Minibinder mutations against an ADF-H domain protein of Emiliania huxleyi

The target was an Emiliania huxleyi protein containing an actin-depolymerizing factor homology (ADF-H) domain. The site comprised a glycine-rich helical stretch and nearby loops. All structures and binding effects described here came from computation rather than measurement.

Target sequence: MGSVDVSDGGISTAIASVRDDGTDDMYAILKYDGKAKLILQKTGSGSMDEMAGELDDGEVQYVLLRVEGGRDQESKAVKFVFITWVGASVGGMAKGRVASHKMAVKDALGWTVVDIQADDKDDISEGVIREKLKKAPGAGGRDTGGRPEQLHDARKGVQHRPGRL

Starting binder, 80 residues: SEEREEIEAEILEDVVNFVRYIVNNPDIPIDELRRLVEEFKDYVDRAIRNYDLSDEFIRFLRAMKRYMVEEYRRRRRERQ

Co-folded model of the target and the binder:
Amino acid sequence: MGSVDVSDGGISTAIASVRDDGTDDMYAILKYDGKAKLILQKTGSGSMDEMAGELDDGEVQYVLLRVEGGRDQESKAVKFVFITWVGASVGGMAKGRVASHKMAVKDALGWTVVDIQADDKDDISEGVIREKLKKAPGAGGRDTGGRPEQLHDARKGVQHRPGRL
Amino acid sequence: SEEREEIEAEILEDVVNFVRYIVNNPDIPIDELRRLVEEFKDYVDRAIRNYDLSDEFIRFLRAMKRYMVEEYRRRRRERQ
Repeated sequence: MGSVDVSDGGISTAIASVRDDGTDDMYAILKYDGKAKLILQKTGSGSMDEMAGELDDGEVQYVLLRVEGGRDQESKAVKFVFITWVGASVGGMAKGRVASHKMAVKDALGWTVVDIQADDKDDISEGVIREKLKKAPGAGGRDTGGRPEQLHDARKGVQHRPGRL
Repeated sequence: SEEREEIEAEILEDVVNFVRYIVNNPDIPIDELRRLVEEFKDYVDRAIRNYDLSDEFIRFLRAMKRYMVEEYRRRRRERQ
């Protein structure tokens, strides 16, 4: 498995902030600095549409997204989403790199309920994300890993959704 | 020599990542697979042209190029 450097302190600080109930930060976006290192692009406090506006068709970007309950949702739980953005203009060599790096990036971002890989902003609209969150297992960010008790079947891979590259 | 080894390691990682991606994704649409393989051929050709690589590594890169072309042709035949 190829290695990717996710150790930049800006990344860990941003992740802690997005996960902290006391901040306004709703998402953190990582980008590549070269082929094997990630750096923090931005932490933002705006809407999912604002977040999508930061994604570029020519880039690979990884997002930790905080989602809070909606108007009709009475769950008080905050939920986290991992988005792997692989822009539509991104070439095949980068797609292979993403496939090699994605699990290490997810491990660095921490637990998420829903993981999405997308090349089209319509696949990460608020409605789509909230629908995926409704259908997600009650388990952790990987299908059944790590969470309060349901854990672990022999499932491989964490890609739950189409829109694959 | 040390510089050559570092360059070869970087190219090797890129090549392995690409080949693994293709092998692990058998359902890539044929038109997309054609484009990916053409990009890979160009990557290999540029690497051989632009870097001082060992003869053994060049043979490896050319073998990987052939392998990907043959894989594309095999999948194309299967979908006809």

Initially, the binder's first helix paired Glu10 with target Lys35, and Asp14 with target Lys35 and Arg97. Its Asn17, Phe18 and Tyr21 lay along target Gly92, Met93, Lys95, Gly96 and Ser100. From the binder's second helix, Glu32 formed a salt bridge with target Lys95, Glu39 hydrogen-bonded to the target backbone, and Phe40 and Tyr43 rested on target Met93.

In trial 1, Y21L/R74M came out ahead of the starting design in the prediction and became the current lead. Binder Leu21 kept the tyrosine's contacts with target Lys95 and Gly96 and added target Leu165, which binder Asn25 and Ile28 also reached. This extra packing may have helped, although R74M, away from the interface in the third helix, was not tested separately.

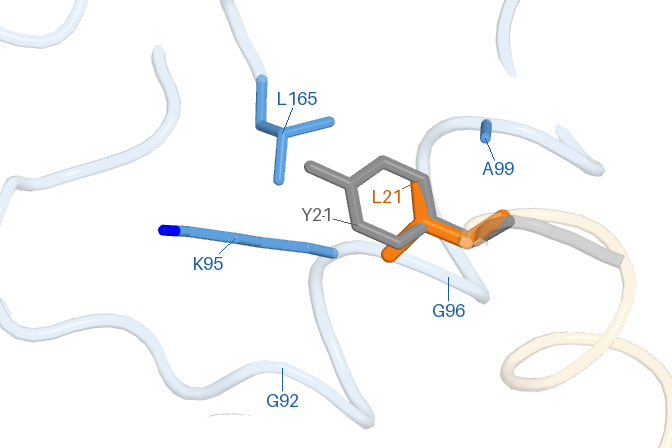
Y21L near target Lys95, Gly96 and Leu165, with the old side chain gray, the new one orange and target residues blue. Throughout, dashed lines are the polar contacts of just the one model drawn; the text counts only contacts that most of the models share.

Trial 2, N17Q/D27I/L36Y/Y43F, was far inferior to the current lead by the score, with no reliable binding pose. Binder Asn17 had hydrogen-bonded to target Ser100, and Tyr43 had lain against target Met93. Binder Asp27 and Leu36 had only grazed the target. A longer amide at 17 or a bulky ring at 36 may have fitted poorly.

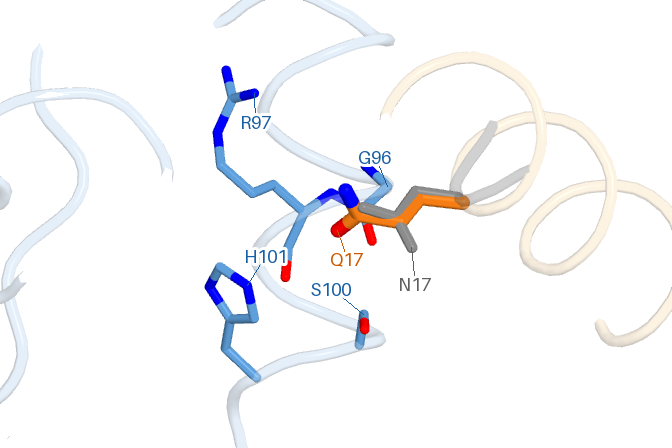
N17Q overlaid on the earlier pose, near target Gly96, Arg97 and Ser100.

V15I/L21D, in trial 3, was predicted to diminish binding greatly and could not be placed with confidence. Binder Val15 had only brushed target Met93, whereas Leu21 had packed against target Lys95, Gly96 and Leu165. Aspartate probably supplied too little nonpolar surface there, and burying its charge would be costly.

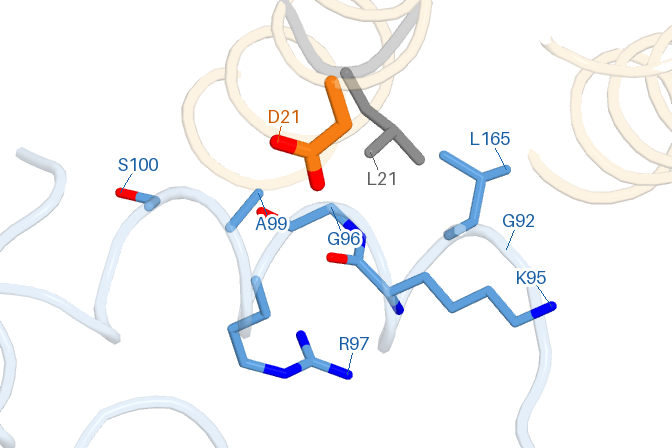
L21D overlaid on the earlier pose, near target Lys95, Gly96 and Leu165.

Trial 4 combined D14E/L21Y and fell far behind in the prediction. The pose shifted, and binder Glu14 kept the salt bridge to target Arg97 but lost the one to Lys35. Binder positions 21, 25 and 28 all lost contact with target Leu165, which a new contact between binder Glu13 and target Gly2 apparently did not offset.

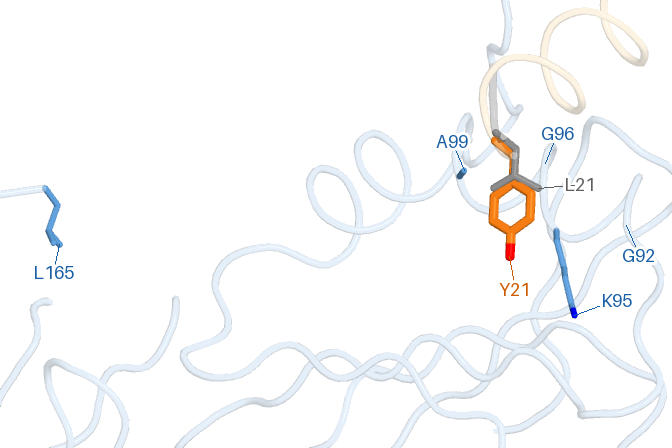
L21Y near target Lys95, Gly96 and Leu165.

The D14E/N17A variant of trial 5 was expected to be a much weaker binder. It had no dependable pose. Lengthening the acid that bridged target Lys35 and Arg97, while removing the amide that bonded to target Ser100, may have unsettled neighboring polar contacts in this lead.

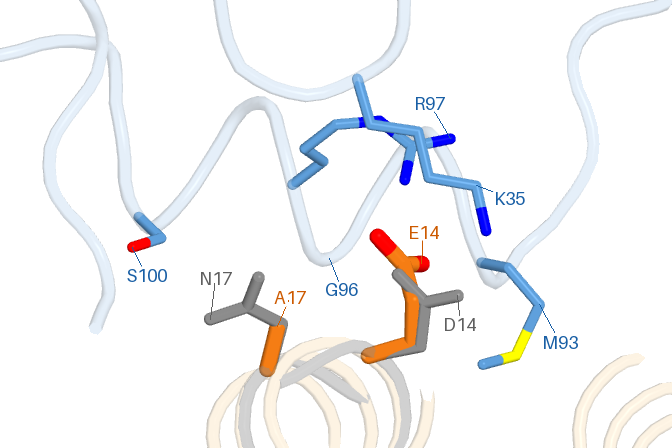
D14E and N17A overlaid on the earlier pose, near target Lys35, Arg97 and Ser100.

In trial 6, I7R/D14E was far inferior by the score, and its placement was uncertain. Binder Ile7 had made no stable target contact. Glutamate at 14 preserved the charge, so any harm at that position more likely came from its extra methylene group.

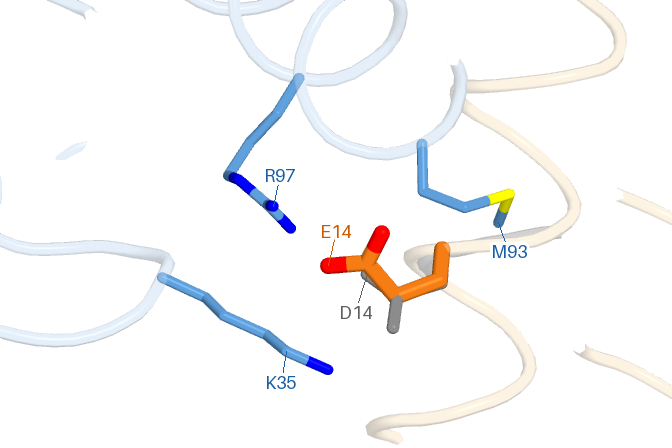
D14E overlaid on the earlier pose, near target Lys35 and Arg97.

D14E/Y67L came out far behind in the prediction in trial 7, without a credible pose. Binder Tyr67 lay in the third helix, off the interface. The shared mutation again suggested that this lead accommodated Glu14 poorly, although D14E was never tested alone.

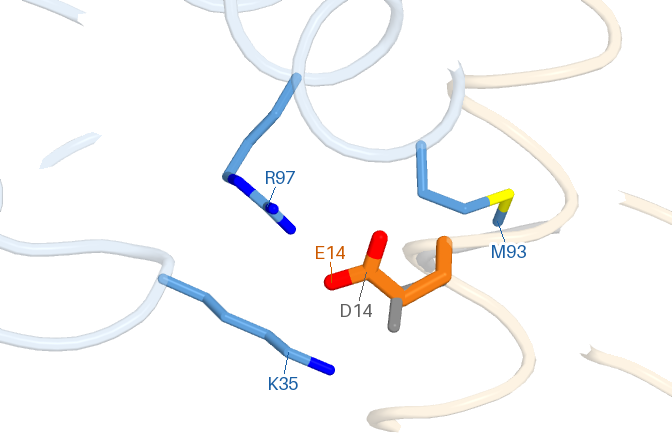
D14E on the earlier design's pose, beside target Lys35, Met93 and Arg97.

Trial 8, N17A/V23L, was predicted to diminish binding. Binder Ala17 still touched target Gly96 but lost the contact with Arg97 and the hydrogen bond to Ser100, a plausible cost in this setting. Binder position 23 had no lasting target contact with either side chain.

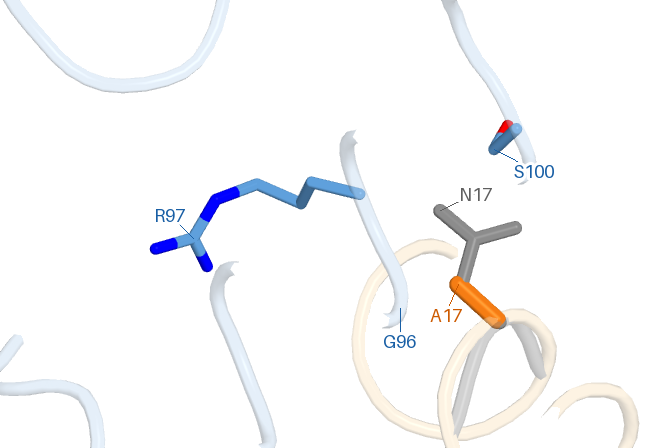
N17A near target Gly96, Arg97 and Ser100, with the old binder overlaid on the new pose.

With D14E/V23L, trial 9 was expected to bind much more weakly, and no convincing pose emerged. Since binder Val23 had been off the interface, disturbance of the salt bridges to target Lys35 and Arg97 was the more direct explanation, though an unproven one.

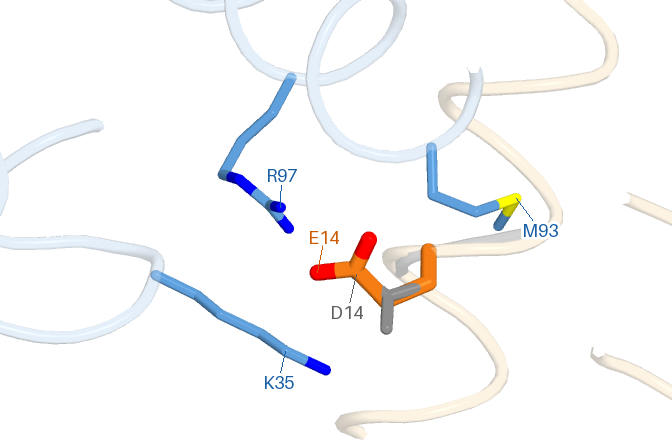
D14E superimposed on the earlier pose, beside target Lys35 and Arg97.

N17A/L21Y was far inferior by the score in trial 10. Binder Ala17 only skimmed target Gly96, Arg97 and Ser100. Binder Tyr21 held target Lys95 and Gly96, but the packing of binder positions 21, 25 and 28 on target Leu165 disappeared. The combined losses may have been too much for this lead.

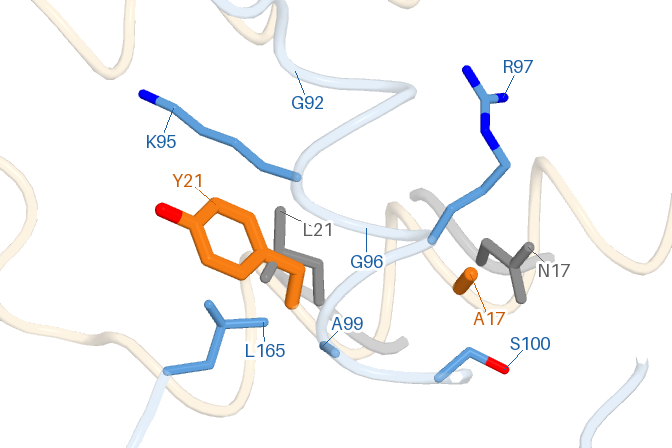
L21Y and N17A near target Lys95, Gly96, Ser100 and Leu165.

Trial 11, V23L/L36S, was predicted to boost binding and became the current lead. Binder Leu23 stayed off the interface, and Ser36, like the leucine before it, only grazed target Gly92 and Leu165. Binder Glu39 gained packing against target Met93. The smaller residue at 36 may have let the second helix settle differently, but the contacts explained little of the gain.

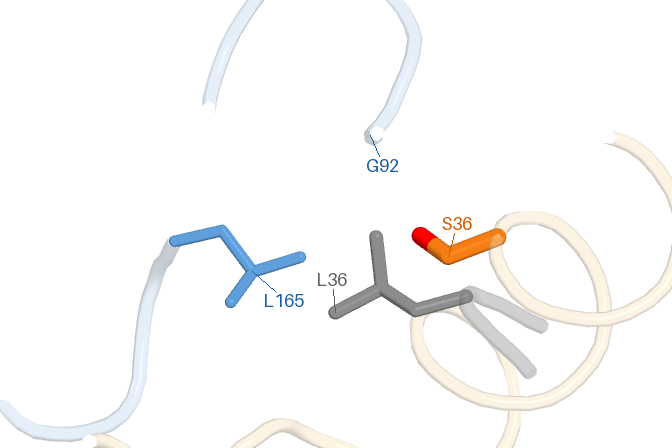
L36S near target Gly92 and Leu165.

In trial 12, F18Y/P29N came out far behind the current lead in the prediction, with no trustworthy pose. Binder Phe18 had packed on target Gly92 and Met93, where an added hydroxyl might lack room or a hydrogen-bond partner. Replacing binder Pro29, which had brushed target Gly163, could also have loosened the loop between the first two helices.

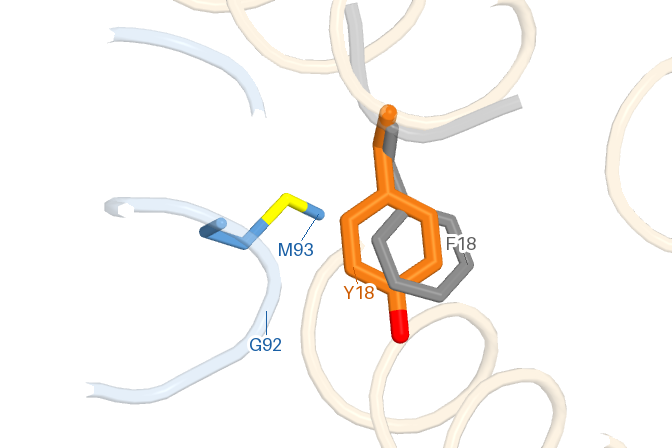
F18Y near target Gly92 and Met93.

D14E/N17A/L21Y/Y43F, in trial 13, was superior by the score and became the current lead. Binder Glu14 formed a salt bridge with target Arg97 and packed against Lys35, in place of the salt bridge Asp14 had made there. Binder Ala17 and Tyr21 lay on target Gly96, with Tyr21 also on Lys95, and Phe43 kept the contact with target Met93. Binder positions 21, 25, 28 and 32 lost their packing on target Leu165.

Each of these mutations had appeared in an unfavorable variant, so their effects evidently depended on context. In the preceding lead, binder Asn17 already lacked its hydrogen bond to target Ser100, perhaps making alanine less costly. Phenylalanine also offered a fully nonpolar ring to target Met93, but no single mutation could be credited.

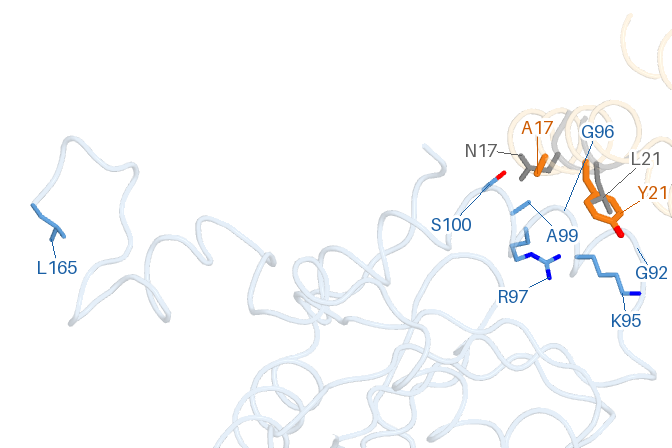
L21Y and N17A beside target Lys95, Gly96, Arg97 and Leu165.

Trial 14, E13D/E32L/E39K/F43Q, was predicted to diminish binding sharply and gave no reliable pose. Binder Glu13 had been marginal, but the other mutations removed the acid paired with target Lys95, the acid hydrogen-bonded to the backbone of target Gly92, and a ring on target Met93. Lysine at 39 also brought positive charge toward an already basic site.

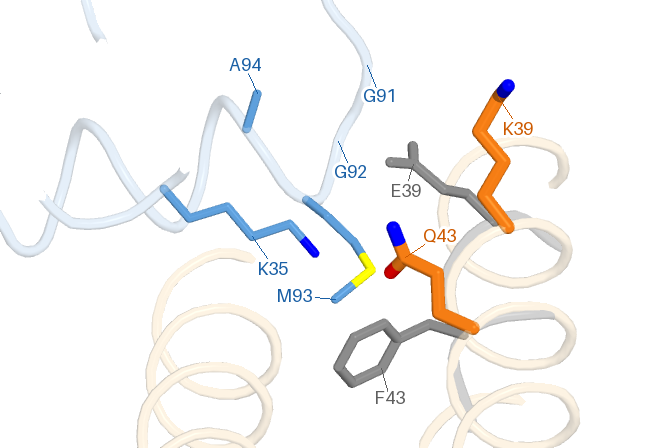
E39K and F43Q overlaid on the earlier pose, near target Gly92 and Met93.

The A17I/F18Y/Y21L/E32K variant of trial 15 was expected to be a much weaker binder, and its position was unresolved. Binder Lys32 replaced a salt bridge to target Lys95 with likely repulsion. Branched Ile17 and the hydroxyl of Tyr18 may have crowded target Gly96 and Gly92. Leucine at 21 had served in earlier leads, making it a less obvious cause.

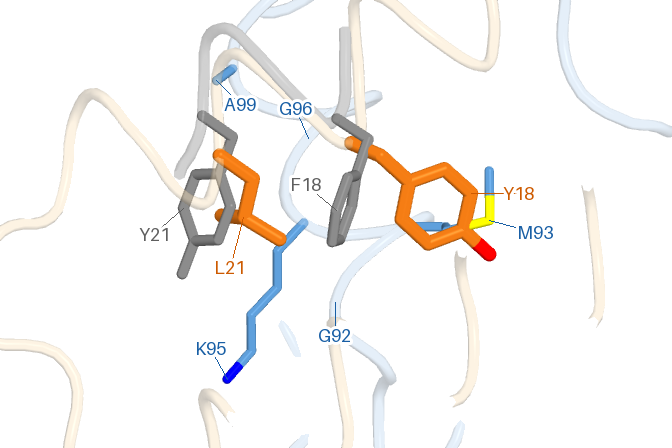
Y21L and F18Y overlaid on the earlier pose, near target Gly92, Met93, Lys95 and Gly96.

In trial 16, E13V/A47S/S54T/E70D left predicted binding about the same and was not adopted. Binder position 13 traded a glancing contact with target Ser3 for one with Gly2. The other positions made no persistent target contact before or after, consistent with their tolerance of these modest changes.

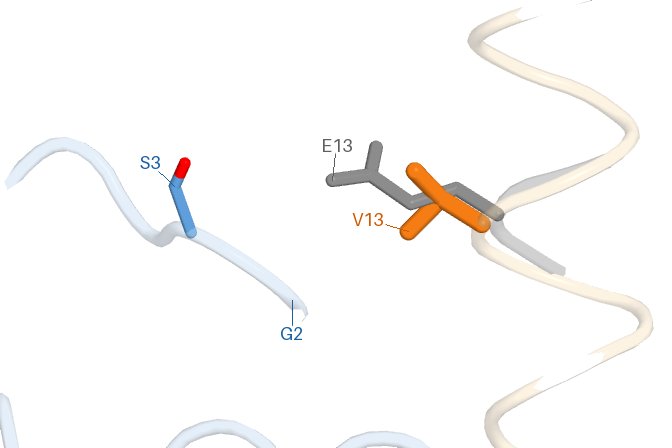
E13V near target Gly2 and Ser3.

E14I/E39H fell far behind in the prediction in trial 17, with no secure pose. Binder Ile14 could not form a salt bridge with target Arg97, and His39 was probably a poor substitute for the carboxylate bonded to the backbone of target Gly92.

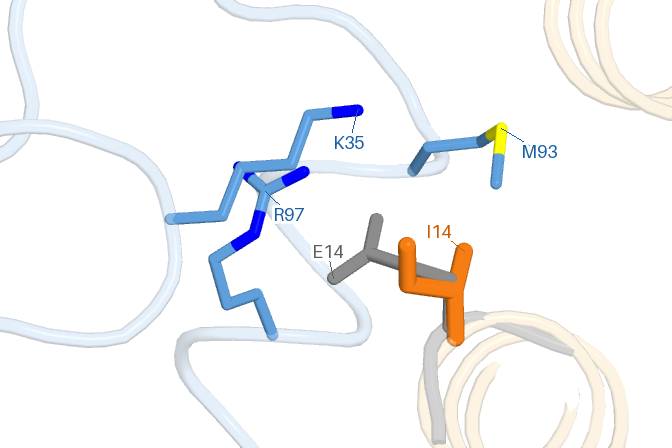
E14I overlaid on the earlier pose, near target Lys35 and Arg97.

Trial 18, F18M/E39Q, was far inferior by the score and could not be placed reliably. Flexible methionine at binder position 18 may have covered target Gly92 and Met93 less well than a flat ring. Glutamine at 39 kept the length of glutamate but lacked its charge, possibly weakening the backbone hydrogen bond.

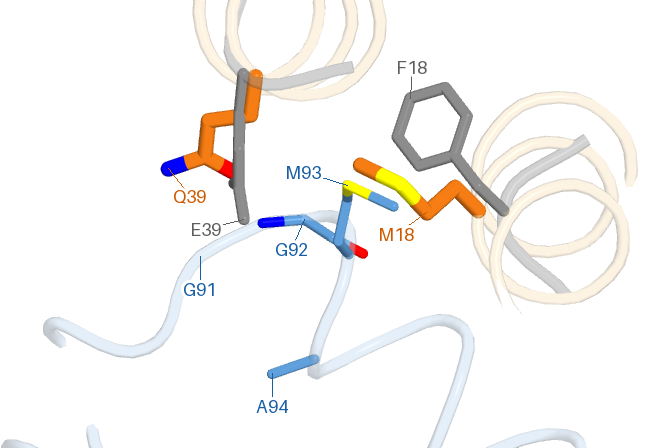
E39Q and F18M overlaid on the earlier pose, near target Gly92 and Met93.

The best design overall came from trial 13. It was expected to be a much stronger binder than the starting design, and its interface was predicted with confidence. It carried D14E/N17A/V23L/L36S/Y43F/R74M, with position 21 back at tyrosine.

Final binder: SEEREEIEAEILEEVVAFVRYILNNPDIPIDELRRSVEEFKDFVDRAIRNYDLSDEFIRFLRAMKRYMVEEYRMRRRERQ

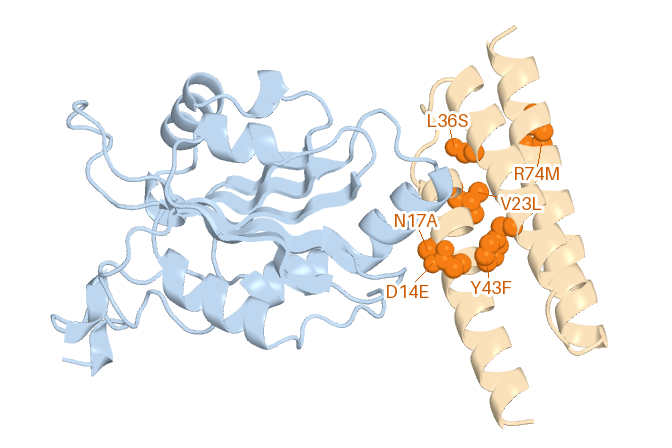
The final complex, with the target pale blue, the binder pale orange and side chains that differ from the start as orange spheres.

For this target, the predictions favored a nonpolar center flanked by acids. Binder Phe18, Phe40 and Phe43 packed around target Met93, with Phe18 also covering Gly92. Target Gly96, having no side chain, was met by alanine or asparagine at binder position 17 and tyrosine or leucine at 21. Acids at binder positions 14 and 32 paired with target Arg97 and Lys95, and Glu39 bonded to the backbone of target Gly92. The preferred residues at 14, 17 and 21 depended on the rest of the binder, so they are best evaluated together. The predictions disfavored variants that removed or reversed those three negative charges, replaced Phe18, enlarged position 17 or put aspartate at 21, although each such change was tested alongside other mutations.